# Mutating a minibinder against an Actinomycetes CBS domain-containing protein

Target, a CBS domain-containing protein from Actinomycetes: MDGACRWYPLVTRSSTEERQVVRQVREVMTDQPLGVGPGTTVQQVATVMRDENIRAVLVLEGSRLRGLVTDRDLTVRILADGGDVTGRTVAEACGSELVTVAPDDDVDRAVHLMRSKELRRLPVVDDGQPVGIIALGDLVAERDPASAPGRTGAADPGA

Starting binder: SRKERNRLQVLARMKYMKETAKKLGFKSVPEMLRDMVRRAKREGKDYIVVVVNRGGATVYQIDSIEDVENALQ

Here is the predicted structure of the unmutated complex.
């Protein structure tokens, strides 16, 4: 079985007569992202994630994007260290490398970056402005159901 | 639909923007949002950022101009 790029075929339609085009990141990203400052405590971030029913936040310092932090990052980078987490900040949960995509990028480019960098989510940035978050799970969920995600289309049990 | 979900999300979040609107001198959240959209358009931007305080945290809500305008119709 060839495992490369088998997650889904990219199909866009505006009518039955139009040719399909490659989907852009803006079409499949999670928009309306929330940001927090780097000094926000991990407890506050976890509370925001719970209350807003979101799994990722942007970390913003003024207008500058510092990173993206997920609930998984809080578990792996903070809780796994053990000890007292009181006062620890979201900045401590950021990864060392900031990788982003643009809203006009092809989805295939975002998939390639996530695979090569071993990331499951990327910030989407337009001319310095964070505008969304793209995730591999969102790519599957945003696909046209008629185009089926391939022969393994089984749901993730963890969802 | 995604557009309808986004519109409703902007509407639902407006209650958390009332303090920000007061601090900036606006009579209402819709007035503040219209002003922010107008300024962002003059700068060639498609998004606005609203700063709110939620549960003691400073939160930056980032919304597209399209979503905001749909909510203010």
């Amino acid at each position: 079985m060839d495992g490369a790029c088998r997650w889904y075929p990219l199909v866009t339609r505006s009518s039955t007569e139009e040719r399909q085009v490659v989907r852009q990141v803006r079409e499949v990203m999670t928009d309306q992202p929330l940001g927090v400052g780097p000094g926000t405590t991990v407890q506050q971030v976890a509370t925001v994630m719970r209350d807003e029913n979101i799994r990722a936040v942007l970390v913003l310092e003024g207008s500058r994007l510092r990173g993206l932090v997920t609930d998984r990052d809080l578990t792996v980078r903070i809780l796994a260290d053990g000890g007292d987490v009181t006062g620890r900040t979201v900045a401590e949960a950021c990864g060392s490398e900031l990788v982003t995509v643009a809203p006009d990028d092809d989805v295939d480019r975002a998939v390639h970056l996530m695979r090569s960098k071993e990331l499951r989510r990327l910030p989407v940035v337009d001319d310095g402005q964070p505008v969304g978050i793209i995730a591999l799970g969102d790519l599957v969920a945003e696909r046209d159901p008629a185009s089926a995600p391939g022969r393994t289309g089984a749901a993730d049990p963890g969802a | 639909s995604r557009k309808e979900r986004n519109r409703l999300q902007v509407l639902a979040r407006m209650k958390y923007m009332k303090e920000t609107a007061k601090k900036l001198g606006f009579k209402s959240v819709p007035e503040m949002l219209r002003d922010m959209v107008r300024r962002a358009k003059r700068e060639g931007k498609d998004y606005i950022v609203v700063v709110v305080n939620r549960g003691g945290a400073t939160v930056y809500q980032i919304d597209s101009i399209e979503d905001v305008e749909n909510a203010l119709q």

All structures and binding outcomes here came from prediction, and none was measured.

## Step 1: Gln9Lys and Gln61Glu

The model said these mutations greatly weakened the interface. The binder's Gln61 had hydrogen-bonded to the backbone of target Gln32 and rested on target Leu34, while Gln9 only grazed Gln32. The variant had no reliable pose, but a charge beside the greasy Leu34 may have been costly.

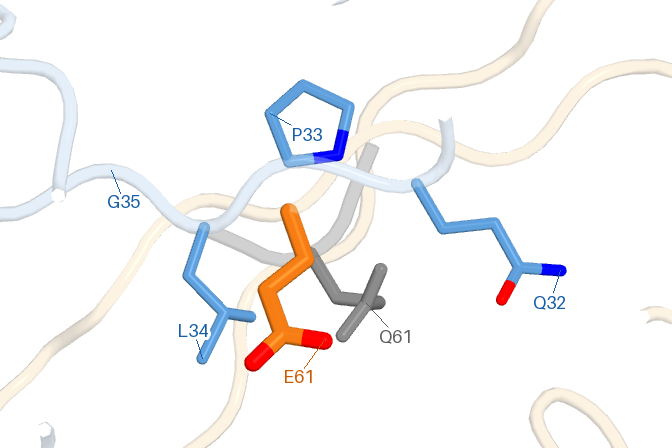
Gln61Glu overlaid on the earlier pose near target Gln32 and Leu34, with the old side chain gray, the new one orange and target residues blue. Only one of the repeated predictions is pictured each time, with dashes for its possible hydrogen bonds; the text goes by what most predictions agree on, which may be fewer bonds.

## Step 2: Arg5Asp, Asn6Glu and Val10Leu

Under this variant, interaction was predicted to be strongly disfavored, and no dependable pose emerged. Of these first-helix residues, only Asn6 had been well engaged, hydrogen-bonding to target Asp31 and Gln32. Adding acids near Asp31 plausibly caused repulsion.

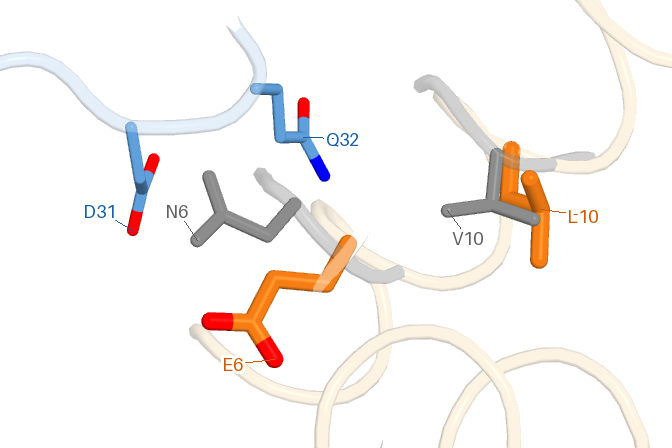
Asn6Glu and Val10Leu overlaid on the earlier pose, beside target Asp31 and Gln32.

## Step 3: Arg2Asp and Val59Trp

For the binder carrying these mutations, modelled association fell far below the running best, with no settled pose. Arg2 had formed a salt bridge with target Asp31, which aspartate would repel. Val59 had sat against target Leu34, where tryptophan may have been too bulky.

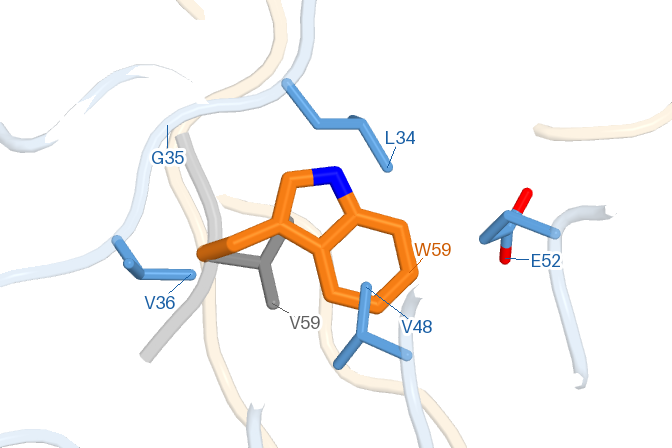
Val59Trp overlaid on the earlier pose, near target Leu34, Val48 and Glu52.

## Step 4: Arg2Gln, Tyr47His and Tyr60Glu

The predicted effect on binding was positive, and this became the running best. The pose shifted, and binder Gln2 hydrogen-bonded to target Asp31, replacing arginine's salt bridge and its bonds to the backbone of target Glu27 and Met29. His47 still lay against target Gln129 and Val131.

Binder Glu60 kept the backbone pairing with target Gly35 and the packing on target Leu60, but lost Val36. Binder Gln9 now leaned on target Gln32. These contacts did not clearly explain the gain.

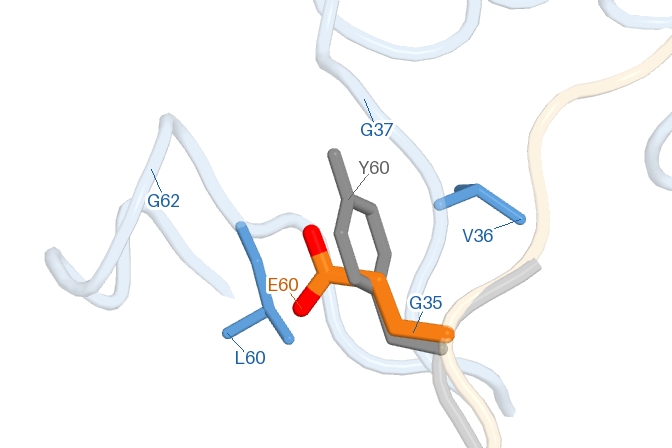
Tyr60Glu beside target Gly35, Val36 and Leu60.

## Step 5: Tyr16Asn and Ala57Leu

In the running best, this pair appeared highly unfavorable to predicted binding. Binder Leu57 reached target Thr40 as well as Gln44, alanine's partner, while position 16 lost its faint touch on target Glu52. The pose moved, and binder Arg13 lost its packing on target Leu34 and its salt bridge with Glu52. That may have outweighed the new contacts, including a salt bridge from binder Lys45 to target Asp127.

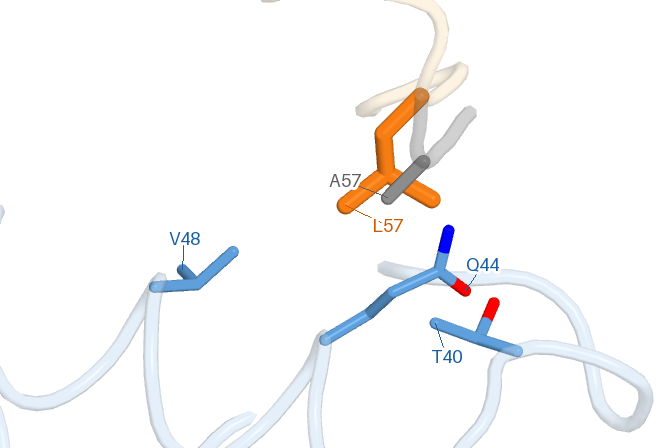
Ala57Leu among target Thr40, Gln44 and Val48.

## Step 6: Ala57Arg and Glu60Asp

According to the model, these mutations severely weakened the interface, leaving no trustworthy pose. Arginine may have crowded target Gln44, where binder Ala57 had fitted. The shorter aspartate may also have covered target Leu60 less well than glutamate had.

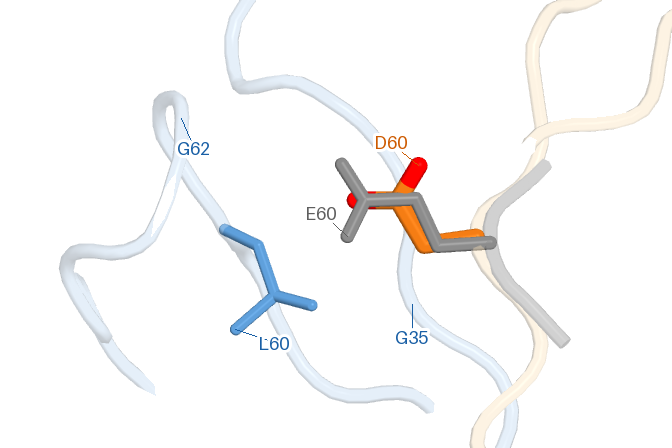
Glu60Asp overlaid on the earlier pose, near target Gly35 and Leu60.

## Step 7: Gln2Tyr and Arg5Lys

Interaction was computed to be disfavored under this variant. The pose shifted, and binder Tyr2 merely brushed target Glu142 where Gln2 had hydrogen-bonded to Asp31. Position 5 made no lasting contact either way, so the lost bond was the likelier cause.

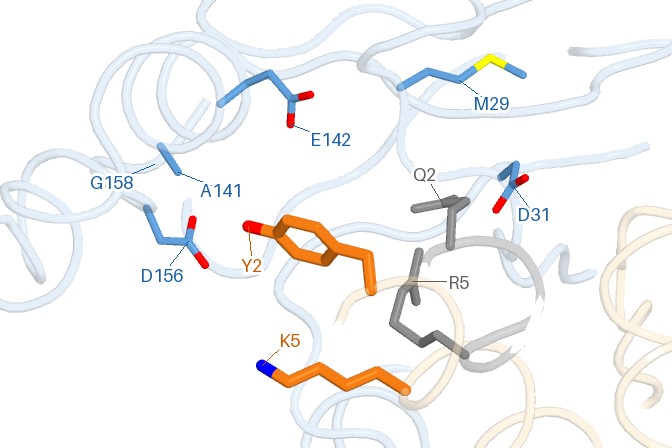
Gln2Tyr and Arg5Lys, with target Met29, Asp31 and Glu142.

## Step 8: Arg13Lys and Thr58Arg

With these mutations, predicted association was far poorer than for the running best. Binder Arg13 had linked the backbone of target Gln32 with Leu34 and Glu52, whereas lysine only skimmed Gln32. Position 58 stayed peripheral. Arginine's reach and branched hydrogen-bonding group probably mattered at position 13, beyond charge alone.

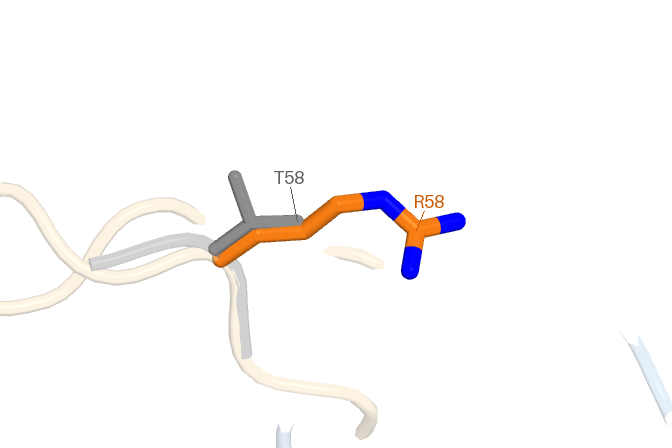
Thr58Arg, with no target residue near enough to draw.

## Step 9: Glu60Tyr and Gln61Met

The modelled effect on binding was positive, and both mutations were carried forward. Binder Tyr60 kept the pairing with target Gly35, covered Val36 alongside Leu60, and hydrogen-bonded to the backbone of Gly62. Binder Met61 rested on target Leu34 as glutamine had, but with a more hydrophobic side chain.

Better nonpolar cover plausibly outweighed the losses: binder Arg13's salt bridge with target Glu52, and binder Val59's packing on Leu34.

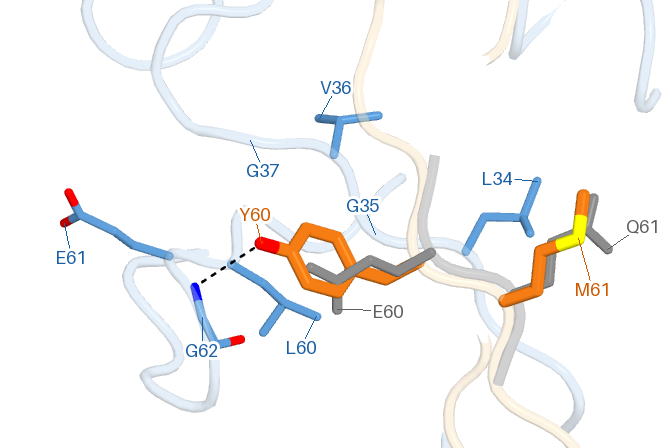
Glu60Tyr and Gln61Met along target Leu34, Gly35, Val36 and Leu60.

## Step 10: Arg13Thr, Tyr60Gln and Asp63His

Placed in the running best, these looked very unfavorable to predicted binding, and no convincing pose was found. Binder Arg13 and Asp63 had both hydrogen-bonded to target Gln32, and Tyr60 had covered target Val36 and Leu60. Since glutamate had been tolerated at binder position 60, losing the ring was unlikely to be the whole story.

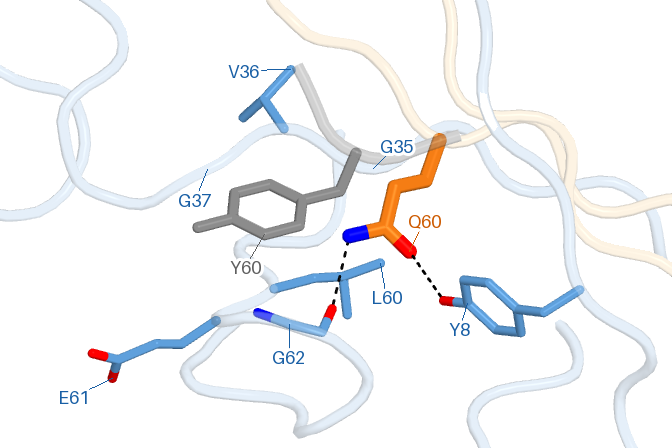
Tyr60Gln near target Gly35, Val36, Leu60 and Gly62.

## Step 11: Asp46Arg and His47Leu

The model indicated a much weaker interface, without a reliable pose. Binder Asp46 had sat near the like-charged target Asp126, so arginine might have seemed attractive. Any benefit may have been masked by removing the His47 ring from target Val131, or the binder's loop may have needed its aspartate.

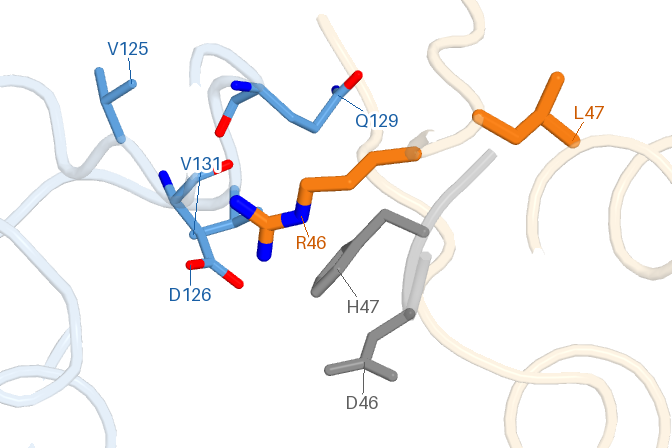
Asp46Arg and His47Leu overlaid on the earlier pose, near target Asp126 and Val131.

## Step 12: Asn6Tyr and His47Met

Under this variant, interaction was expected to be heavily disfavored, and the pose was unresolved. Tyrosine was probably too large to reproduce binder Asn6's hydrogen bond to target Asp31. Methionine also replaced the flat ring against target Val131 with a flexible chain.

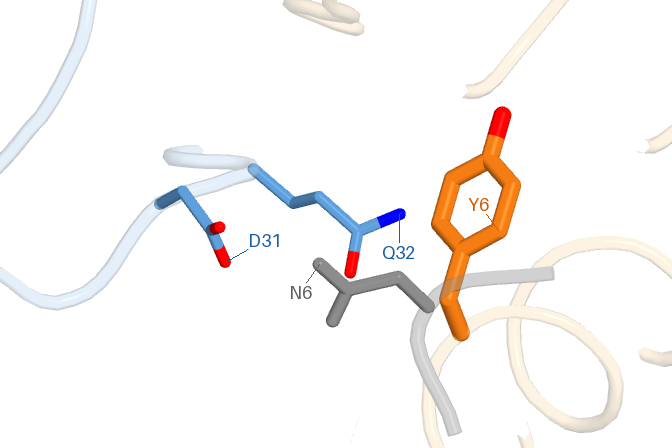
Asn6Tyr overlaid on the earlier pose, beside target Asp31 and Gln32.

## Step 13: Val49Ser and Ile62Tyr

For this binder, computed association dropped well below the running best. Binder Tyr62 kept isoleucine's contacts with target Pro33 and Pro130 and added Leu60 and Gln129, while position 49 still only grazed Gln129. The contacts did not explain the drop, though serine might have destabilized the binder's own strand.

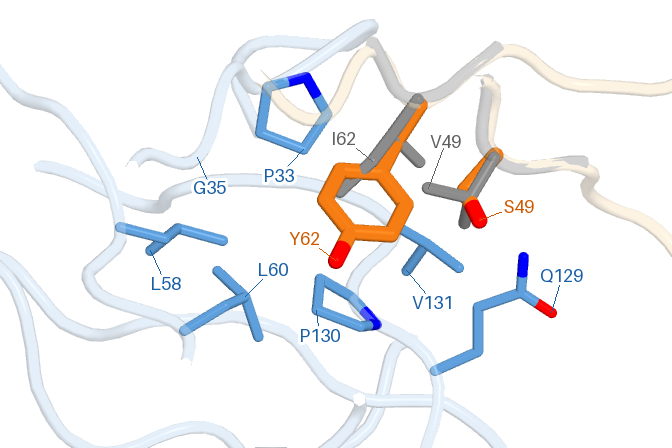
Ile62Tyr and Val49Ser near target Pro33, Leu60, Gln129 and Pro130.

## Step 14: Arg13Leu and Asp67Asn

The predicted effect on binding was strongly negative. Binder Leu13 could not replace arginine's hydrogen bond to the backbone of target Gln32, and only brushed Glu52. Asn67 removed a like charge near target Asp31, and binder Tyr16 and Arg54 gained polar contacts with target Glu52 and Asp51, respectively, but these apparently did not compensate.

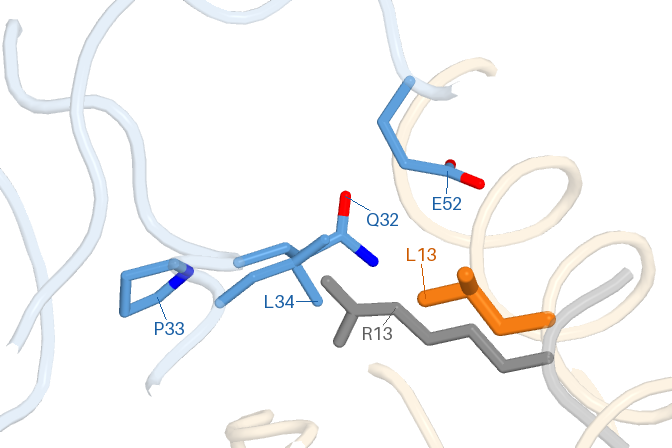
Arg13Leu near target Gln32, Leu34 and Glu52.

## Step 15: Asp46Glu and His47Val

In the model, this pair seemed very unfavorable to binding and gave no dependable pose. Glutamate preserved the negative charge near target Asp126, while valine removed the ring against target Val131. The shared failure of leucine, methionine and valine suggested that binder position 47 preferred a ring, although none was tested alone.

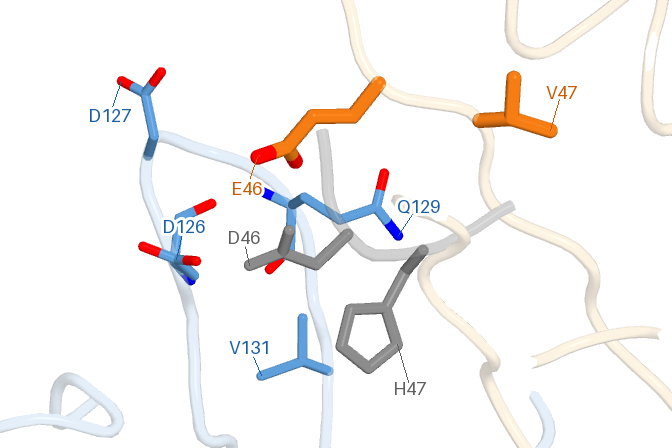
Asp46Glu and His47Val overlaid on the earlier pose, near target Asp126 and Val131.

## Step 16: Arg13Ile, Ala57Tyr and Asp67Glu

The model said these mutations sharply weakened the interface, and it could not place the binder with confidence. Isoleucine lacked arginine's hydrogen-bond donors for target Gln32, tyrosine may have crowded target Gln44, and glutamate kept a like charge near target Asp31.

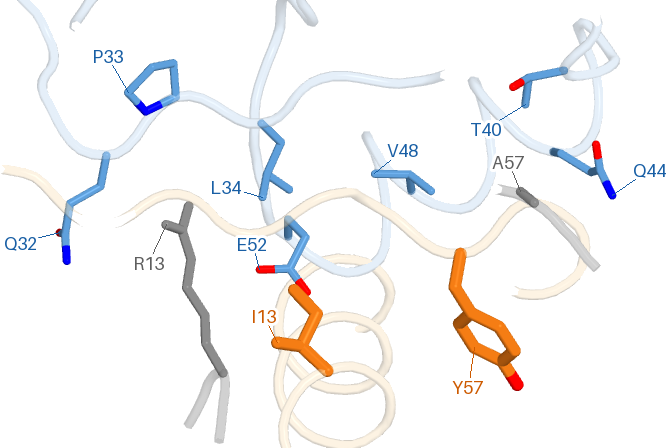
Arg13Ile and Ala57Tyr overlaid on the earlier pose, near target Gln32, Leu34 and Gln44.

## Step 17: Val59Ala and Tyr60Phe

Interaction was predicted to be strongly disfavored under this variant. Binder Phe60 kept tyrosine's packing and backbone pairing but lost the hydrogen bond to target Gly62. Position 59 made only glancing contacts either way, though alanine favors strands less than valine does. Either change could have been responsible.

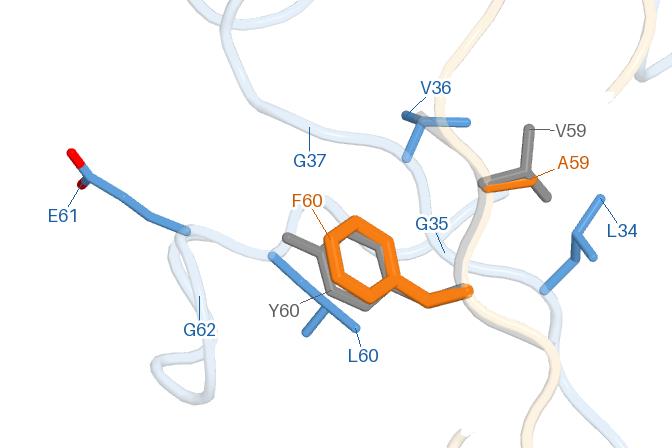
Tyr60Phe and Val59Ala near target Leu34, Val36, Leu60 and Gly62.

## Step 18: His47Tyr and Asp63Tyr

For the binder carrying these mutations, predicted association was favored over the running best, and both were kept. Binder Tyr47 covered target Gln129 as well as Val131, and Tyr63 lay against target Gln32 where aspartate had hydrogen-bonded.

Binder Gln2 and Gln9 gained hydrogen bonds to target Asp31 and Gln32, respectively, although Gln9 and Arg13 stopped packing on Gln32 and binder Ile62 lost its backbone bond to target Pro33. Broader aromatic cover may have tipped the balance.

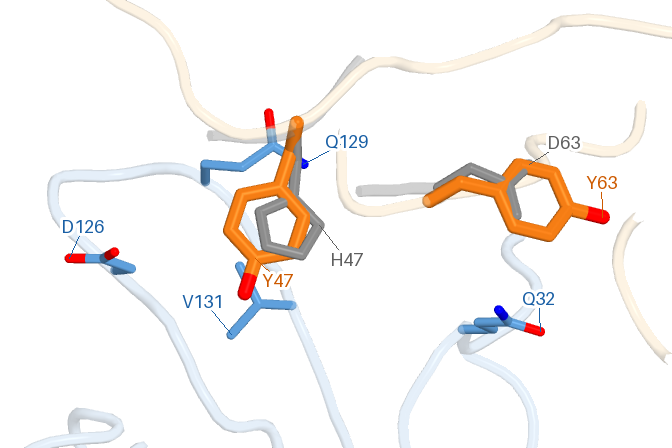
His47Tyr and Asp63Tyr near target Gln32, Gln129 and Val131.

## The resulting design

The step 18 design was the best overall, with a confidently modelled interface and far better predicted binding than the start. Its net mutations were Arg2Gln, Gln61Met and Asp63Tyr.

Final binder: SQKERNRLQVLARMKYMKETAKKLGFKSVPEMLRDMVRRAKREGKDYIVVVVNRGGATVYMIYSIEDVENALQ

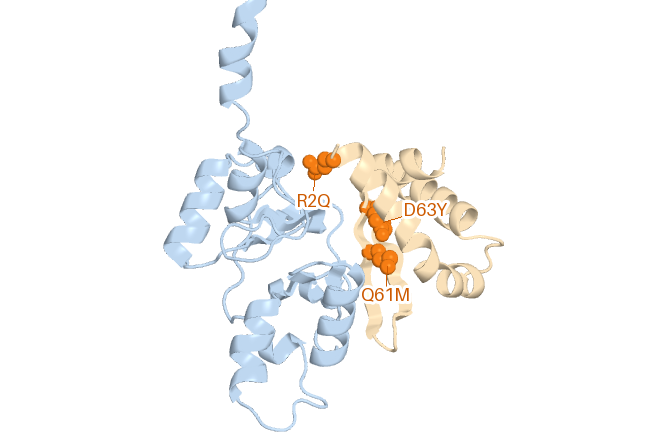
The final complex, with the target pale blue, the binder pale orange and side chains that differ from the start as orange spheres.

## What this target wants

The predictions favored a binder strand paired with target Gly35, with Tyr60 over target Val36 and Leu60, Met61 on Leu34, Ile62 against Pro33 and Pro130, and Tyr63 on Gln32. They also favored a ring at binder position 47, over target Gln129 and Val131, and a small Ala57 beside target Gln44.

On the binder's first helix, they favored the polar amides Gln2, Asn6 and Gln9 facing target Asp31 and Gln32, with Arg13 reaching Gln32, Leu34 and Glu52. Binder Arg54 also kept a salt bridge with Glu52.

Designs fared poorly in prediction when they put acids or tyrosine at binder positions 2 or 6, replaced Arg13, enlarged Ala57 or lost the ring at 47. Removing the like charges at binder Asp46 and Asp67 brought no evident benefit. Every mutation was tested alongside others, so each of these preferences remains an inference.